User: Which surface of human neural cell adhesion molecule L1-like protein does this antibody Fv cover?

Target Ig-like C2-type domain: PSVPKFPKEKIDPLEVEEGDPIVLPCNPPKGLPPLHIYWMNIELEHIEQDERVYMSQKGDLYFANVEEKDSRNDYCCFAAFPRLRTIVQKMPMKLT

Starting Fv: VH: QVQLQESGPGLVKPSETLSLTCTVSGFSIGDNLWHWVRQAPGKGLEWLGVIFEAERTSYNTPFTSRLTISVDTSKNQFSLKLSSVTAADTAVYYCARQDSSPFDHWGQGTLVTVSS VL: EIVLTQSPDFQSVTPKEKVTITCRASQSVSKYLHWYQQKPDQSPKLLIKHATTLMSGIPSRFSGSGSGTDFTLTINSLEAEDAATYYCQQGRKLPVTFGQGTKLEIK

Predicted starting complex, target first:
């Protein structure tokens, strides 16, 4: 059976004005449940979550009110499939 | 059945290169996050570095000039090379897999002694 | 770099008693603090992930608590097989760091 994979194409930067909301989509590939989704930057630092920045049940990262500090180019969604013994990483996403 | 197994020479001479391989079964090497950790005799655990996406690496600061971690996807292995070793590099070396944040699978460890 | 300081370094404990080991981080690691048990000549074994989540197969006498900078591993009724060295580890960000270890012995 094929291993779940994210598309390898680059992702256009997401542009947003400070104070506005935005969503970073994960769109995980299909695979054998269960599925665990988490967000890190490319230096493997977990994205801190709170009432302003949080992950939805479907795995998308929500910013209720974008701040200047949220601007960076390395947000990564990881989809883990324990029964397939696989963790796949989405191409980094940039928020400007 | 998941297994990580370290292999390599148990004795390395000072100033030479320590070279170890971790052979992985039950996981695909290219789809996971792989670490090396060592433990000097009687001492605590010291993180050395990570490789993920089969090519992206990050090394602990003291080792940036001496450490190389690489992957051989055809053999489902990842490797460690530590150059210019001294007696201070004598330790048990572990390979490990990262699950989200913790290390949930470890190899058995292999002792490498640096001695003339 | 995030420094983890464990307390105590060593403790000799009577079976059936409660044991508490602490881990203090130099800066917040949120929930990304993990506990390992290591017996002599063995590799570390993950006991608790994300501060509080007990790994499958680990006896319920083990528990973890804390968030941010202050974390505790508790063994509520010590068994003889719990004699080991215990390490905390943060995975909040690189470099990965470990506490210096807490060695538990049985009286």
């Amino acid at each position: 059976p094929s291993v779940p994979k994210f598309p390898k194409e680059k992702i256009d930067p997401l542009e947003v004005e400070e104070g506005d909301p935005i969503v970073l989509p994960c769109n995980p590939p299909k695979g054998l449940p269960p599925l665990h989704i988490y967000w890190m930057n490319i230096e493997l630092e977990h994205i801190e979550q709170d009432e302003r920045v949080y992950m939805s049940q479907k795995g998308d990262l929500y910013f209720a009110n974008v701040e200047e500090k949220d601007s960076r180019n390395d947000y990564c969604c990881f989809a883990a499939f324990p029964r397939l013994r696989t963790i796949v990483q989405k191409m980094p996403m940039k928020l400007t | 059945q998941v297994q990580l197994q370290e292999s390599g020479p148990g004795l390395v001479k000072p100033s030479e290169t320590l070279s170890l391989t971790c052979t992985v079964s039950g996981f695909s090497i290219g789809d996971n996050l792989w670490h090396w950790v060592r433990q000097a005799p009687g001492k605590g655990l010291e993180w050395l570095g990570v490789i993920f996406e089969a090519e992206r690496t990050s090394y602990n600061t003291p080792f940036t000039s001496r450490l190389t971690i690489s992957v051989d996807t055809s053999k489902n292995q990842f490797s460690l090379k530590l150059s210019s070793v001294t007696a201070a590099d004598t330790a048990v070396y572990y390979c490990a897999r990262q699950d989200s944040s913790p290390f949930d699978h470890w190899g058995q460890g292999t002792l490498v002694t640096v001695s003339s | 770099e995030i420094v983890l300081t464990q307390s105590p370094d060593f403790q000799s404990v009577t079976p059936k008693e409660k044991v508490t080991i602490t881990c203090r981080a130099s800066q917040s690691v949120s929930k990304y603090l993990h506990w390992y048990q290591q017996k002599p000549d063995q590799s570390p074994k993950l006991l608790i992930k994300h501060a509080t989540t007990l790994m499958s197969g680990i006896p319920s006498r083990f528990s973890g608590s804390g968030s941010g900078t202050d974390f505790t591993l508790t063994i509520n009724s010590l068994e003889a097989e719990d004699a080991a060295t215990y390490y905390c580890q943060q995975g909040r960000k690189l470099p990965v760091t470990f506490g210096q270890g807490t060695k538990l012995e049985i009286k």

Reply: It covers strands bearing Tyr38, Phe78 and Arg85 to Gln89, along with the loop around Ile42 to Glu48. All structures and binding effects here are computed predictions, not measurements.

Binder residues are marked HC (heavy chain) or LC (light chain), and numbering is sequential along each chain. The reference is the best design so far.

User: If we make HC Ser100Lys, do we lose affinity?

Reply: Yes, predicted affinity falls sharply. This CDR-H3 serine rests against target Tyr38, and its backbone hydrogen-bonds to target His46. With lysine, the Fv has no reliable placement, so a long, positive side chain may not suit this spot.

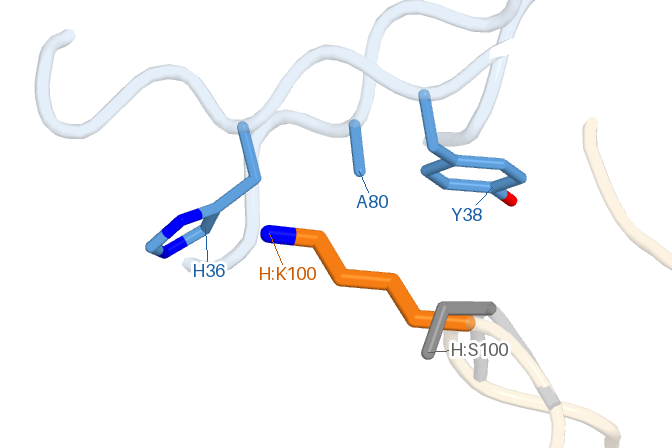
HC Ser100Lys overlaid on the reference pose, with the old side chain gray, the new one orange, and target His36, Tyr38 and Ala80 blue. Each close-up shows one of several predicted models, with close polar atoms joined by dashes; the discussion ignores those that don't recur across predictions.

User: Is the HC Asp99Val version a better binder than the reference?

Reply: No, it is predicted to be far poorer. The CDR-H3 aspartate only grazes target Ile87, yet valine leaves the binding mode uncertain. The contacts do not explain this; perhaps the aspartate helps shape the loop.

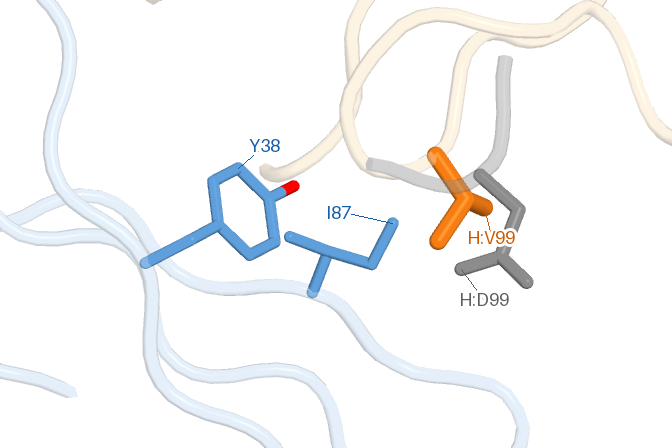
HC Asp99Val beside target Tyr38 and Ile87.

User: Claim: HC Asp31Leu + LC Gly91Val binds better than the reference. Agree or disagree?

Reply: Disagree; it is expected to bind far worse. The CDR-H1 aspartate skims target Ile87 and Val88, and the CDR-L3 glycine skims target Leu44 and His46. The variant yields no dependable complex. Either hydrophobic replacement could crowd the interface, but this trial cannot separate them.

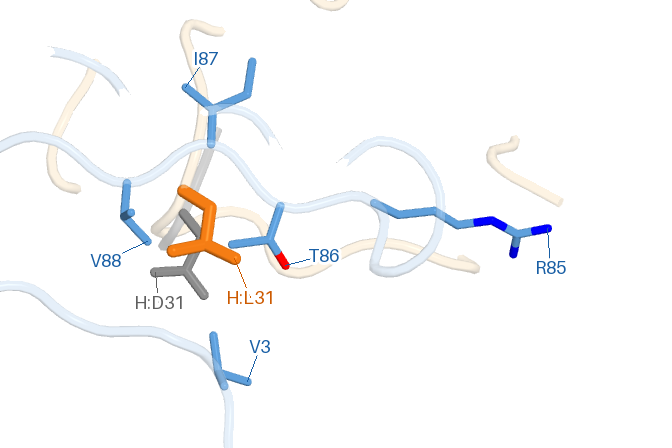
HC Asp31Leu overlaid on the reference pose, near target Val3 and Arg85 to Val88.

User: Would HC Asp31Ala hurt how the binder sticks?

Reply: No, it is predicted to help, and it becomes the reference. Alanine makes only light contact, now with target Val3 and Thr86 as well as Ile87 and Val88. Elsewhere, HC Asn32 gains a backbone-to-backbone hydrogen bond with target Ile87, and HC Phe52 meets target Gln89. A small, uncharged residue may let CDR-H1 settle against the strand.

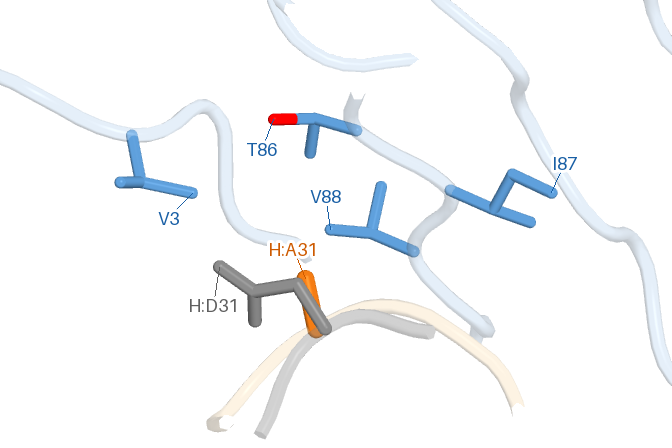
HC Asp31Ala with target Val3, Thr86, Ile87 and Val88.

User: Does LC Tyr32Glu cost us affinity?

Reply: Yes, modelled affinity falls. The CDR-L1 tyrosine lies against target His46, whereas glutamate finds no lasting partner, which suggests the ring is useful. Heavy-chain contacts shift too: some appear, including HC Ala31 against target Thr86, but HC Asn32 loses its hydrogen bonds to target Ile87.

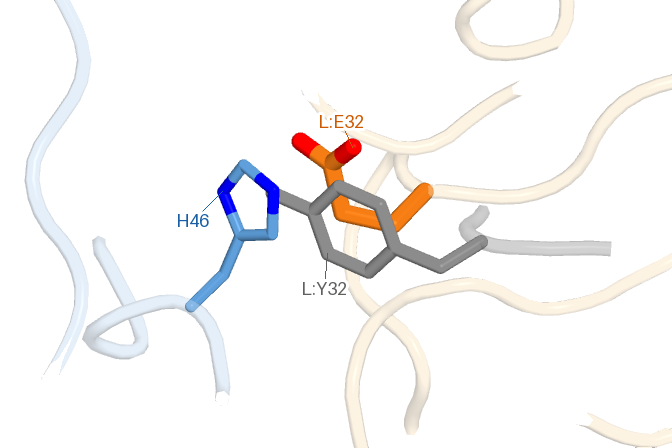
LC Tyr32Glu next to target His46.

User: Can you check whether LC Arg92Ser improves on the reference?

Reply: It is a much poorer binder in the prediction. This CDR-L3 arginine forms salt bridges with target Glu45 and Glu48 and hydrogen-bonds to the backbone of target His46. Serine gives no trustworthy arrangement, probably because it lacks the charge and reach to engage that acidic pair.

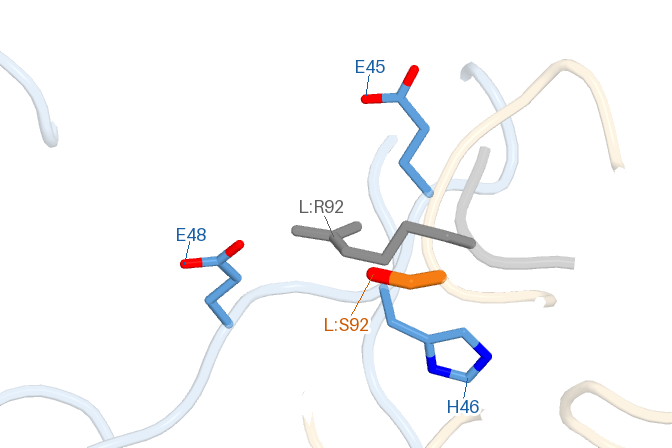
LC Arg92Ser with target Glu45, His46 and Glu48.

User: Claim: HC Phe52Trp beats the reference. Agree or disagree?

Reply: Agree, computed binding improves, and the mutation is carried forward with HC Ala31. In CDR-H2, phenylalanine touches target Leu44 and Gln89. Tryptophan spreads across target Ile42, Leu44 and Phe78 and hydrogen-bonds to Gln89. Its larger ring system, with an NH donor, seems to suit a hydrophobic patch with a polar edge.

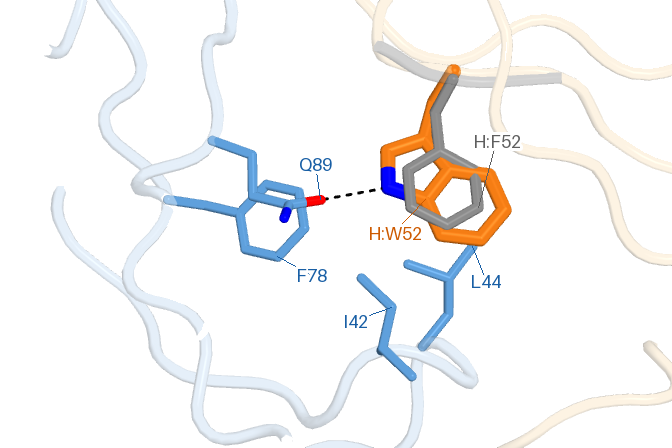
HC Phe52Trp among target Ile42, Leu44, Phe78 and Gln89.

User: Would HC Glu53Ser hurt binding?

Reply: Yes, it is predicted to hurt. The CDR-H2 glutamate makes a salt bridge to target Lys8, leans on target Gln89 and hydrogen-bonds to its backbone. Serine still bonds to that glutamine, so the lost charge pair and packing are the likely cost.

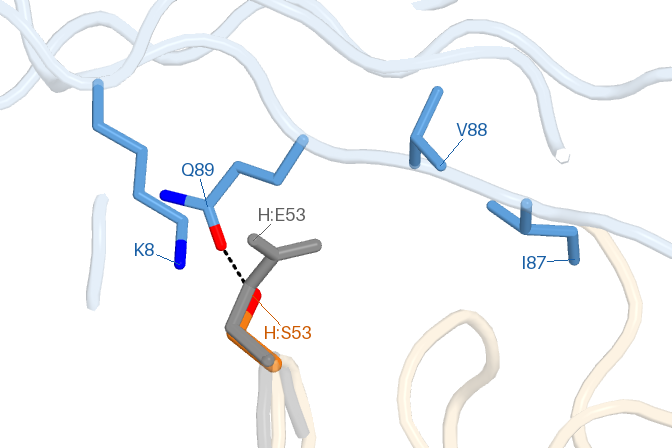
HC Glu53Ser near target Lys8 and Gln89.

User: If we make HC Arg56Leu, does affinity drop?

Reply: Yes, a large drop is expected. This CDR-H2 arginine sits against target Ile42. Leucine might seem a natural partner for isoleucine, but the variant cannot be placed with confidence. That contact alone does not explain so large a loss.

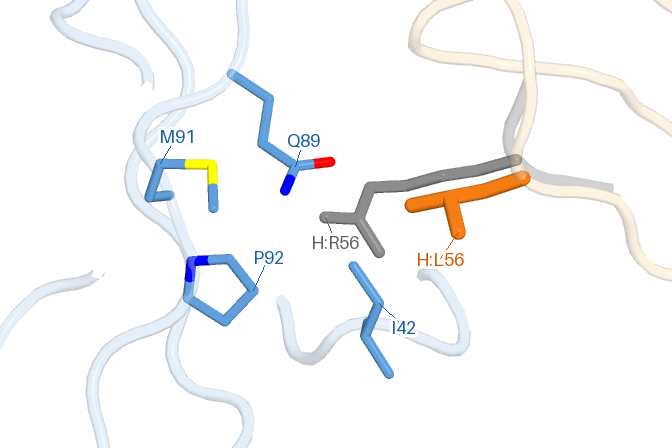
HC Arg56Leu overlaid on the reference pose, near target Ile42, Gln89, Met91 and Pro92.

User: Is LC Leu94His a better binder than the reference?

Reply: No, it is modelled as far poorer. The CDR-L3 leucine nestles against target Glu43 and Leu44, and histidine produces no convincing complex. A polar, flat ring may be a poor substitute for that aliphatic packing.

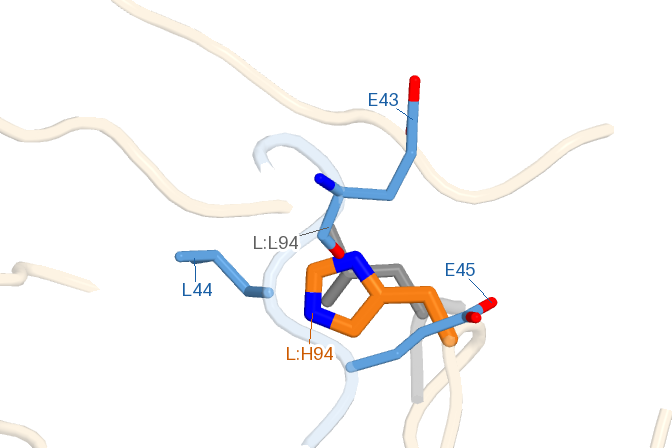
LC Leu94His beside target Glu43, Leu44 and Glu45.

User: Claim: HC Asn32Trp binds better than the reference. Do you agree?

Reply: I disagree; predicted binding is far worse. The CDR-H1 asparagine hydrogen-bonds to the backbone of target Arg85 and Ile87, and its own backbone also pairs with that isoleucine. With tryptophan the docking is uncertain, plausibly because a bulky ring cannot reproduce the amide's bonds.

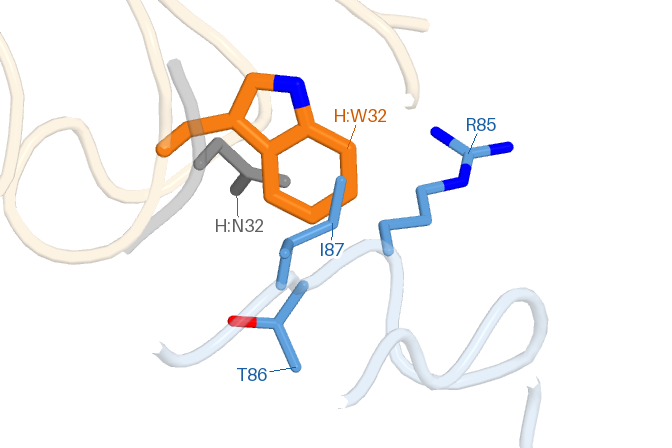
HC Asn32Trp with target Arg85, Thr86 and Ile87.

User: Would HC Asn32Met weaken the binder's hold?

Reply: Yes, it is predicted to weaken it greatly. Methionine is slimmer and more flexible than tryptophan, yet it also gives no reliable complex. Together, the two trials suggest that the target backbone here needs a short, hydrogen-bonding partner.

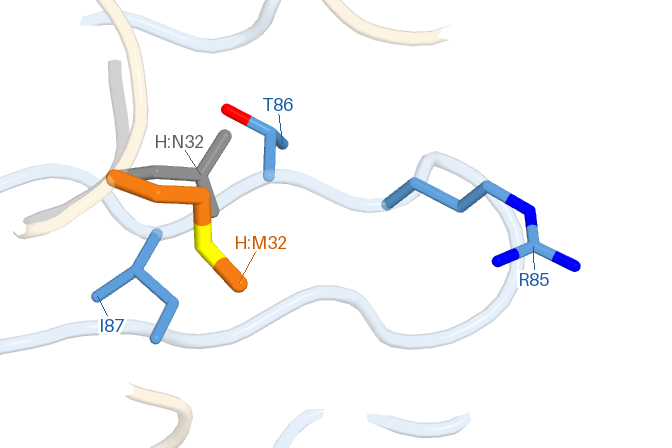
HC Asn32Met with target Arg85, Thr86 and Ile87.

User: If we make HC Phe27Trp + HC Ser101His, do we lose affinity?

Reply: Yes, computed affinity falls. In CDR-H1, either aromatic rests on target Arg85. In CDR-H3, serine only brushes target His46, while histidine hydrogen-bonds to it and presses against both it and target Met40. However, HC Val50 loses contact with target Leu44, and HC Ser100 loses its backbone bond to target His46. Those losses may outweigh the gains, though neither mutation can be blamed alone.

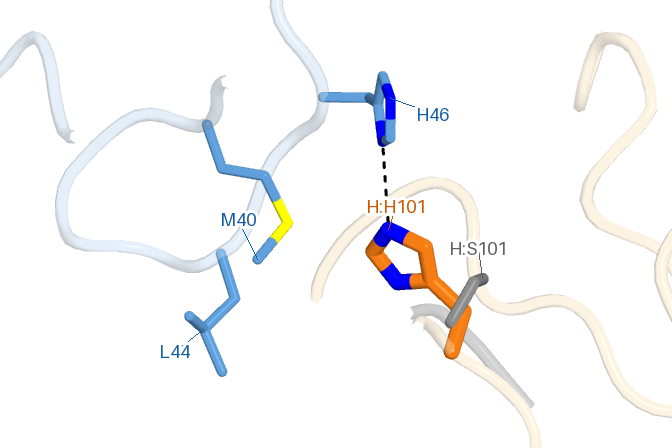
HC Ser101His near target Met40, Leu44 and His46.

User: Does HC Ser100Tyr make a better binder than the reference?

Reply: No, they are predicted to be on par, so serine stays. Tyrosine keeps the contact with target Tyr38 and the backbone bond to target His46, and adds packing against that histidine. Since a large ring is tolerated, the earlier lysine result probably reflects charge or flexibility more than size.

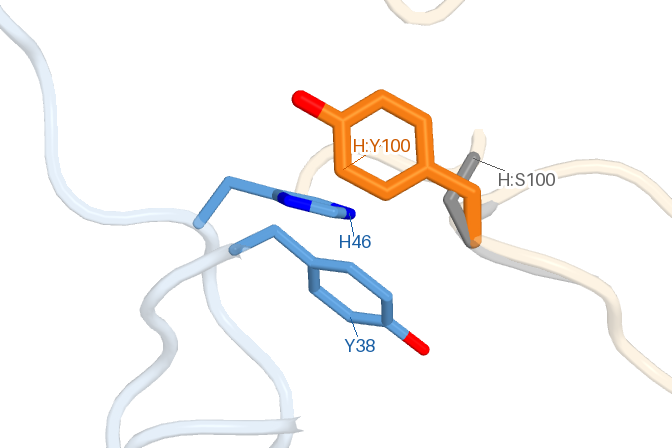
HC Ser100Tyr beside target Tyr38 and His46.

User: Claim: HC Ser28Phe + HC Pro102Tyr outdoes the reference. Agree or disagree?

Reply: Agree, it is expected to bind better, and both mutations are kept. The CDR-H1 serine hardly reaches target Arg85, whereas phenylalanine makes hydrophobic contact with target Val3. Neither proline nor tyrosine at the CDR-H3 position touches the target consistently.

Elsewhere, HC Arg97 and HC Asp99 now pack against target Ile87, and the aspartate hydrogen-bonds to target Tyr38, while LC Arg92 loses its backbone-to-backbone bond with target His46. Replacing proline may reshape CDR-H3, but neither mutation is tested alone.

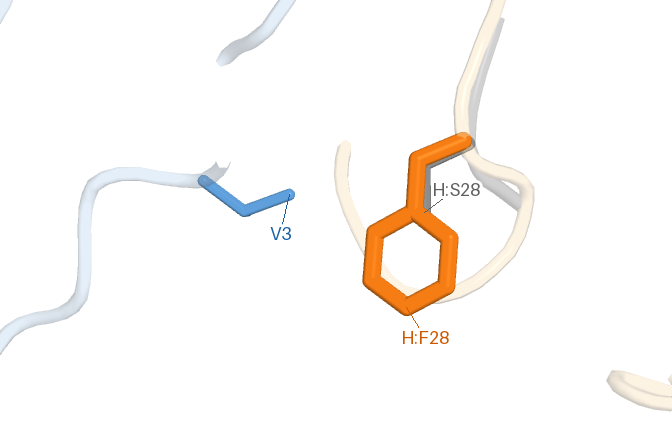
HC Ser28Phe next to target Val3.

User: Which design ranks highest overall?

Reply: The one carrying HC Ser28Phe + HC Asp31Ala + HC Phe52Trp + HC Pro102Tyr. It is predicted to bind far better than the start, with moderate confidence in the modelled interface.

Its sequence: VH: QVQLQESGPGLVKPSETLSLTCTVSGFFIGANLWHWVRQAPGKGLEWLGVIWEAERTSYNTPFTSRLTISVDTSKNQFSLKLSSVTAADTAVYYCARQDSSYFDHWGQGTLVTVSS VL: EIVLTQSPDFQSVTPKEKVTITCRASQSVSKYLHWYQQKPDQSPKLLIKHATTLMSGIPSRFSGSGSGTDFTLTINSLEAEDAATYYCQQGRKLPVTFGQGTKLEIK

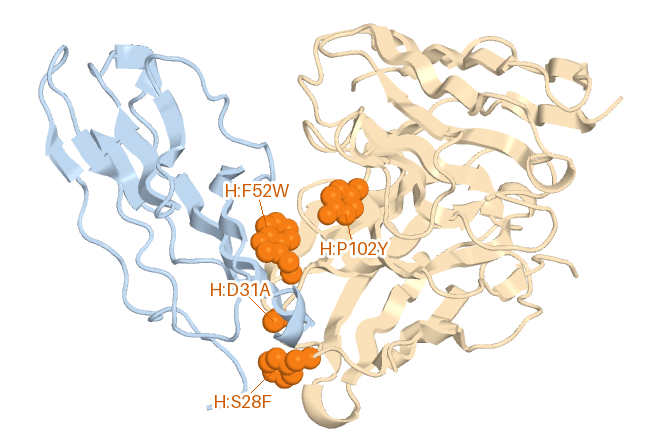
The whole final complex, with the target pale blue, the binder pale orange, and side chains that differ from the start as orange spheres.

User: What does this target want from a binder?

Reply: Along the target's Arg85 to Gln89 strand, the predictions favor a hydrogen-bonding amide at HC Asn32 beside a small, neutral HC Ala31. They favor a broad aromatic, HC Trp52, over target Ile42, Leu44 and Phe78. Complementary charges are preferred too: HC Glu53 for target Lys8, and LC Arg92 for target Glu45 and Glu48. Aromatic LC Tyr32 and aliphatic LC Leu94 cover the target loop, while HC Phe28 and HC Tyr102 are supported only as a pair.

The predictions argue against breaking those salt bridges, putting lysine in place of HC Ser100, or trading HC Asn32, HC Arg56 or HC Asp99 for the hydrophobic residues tried. Extra contacts at one position need not help, especially if others loosen.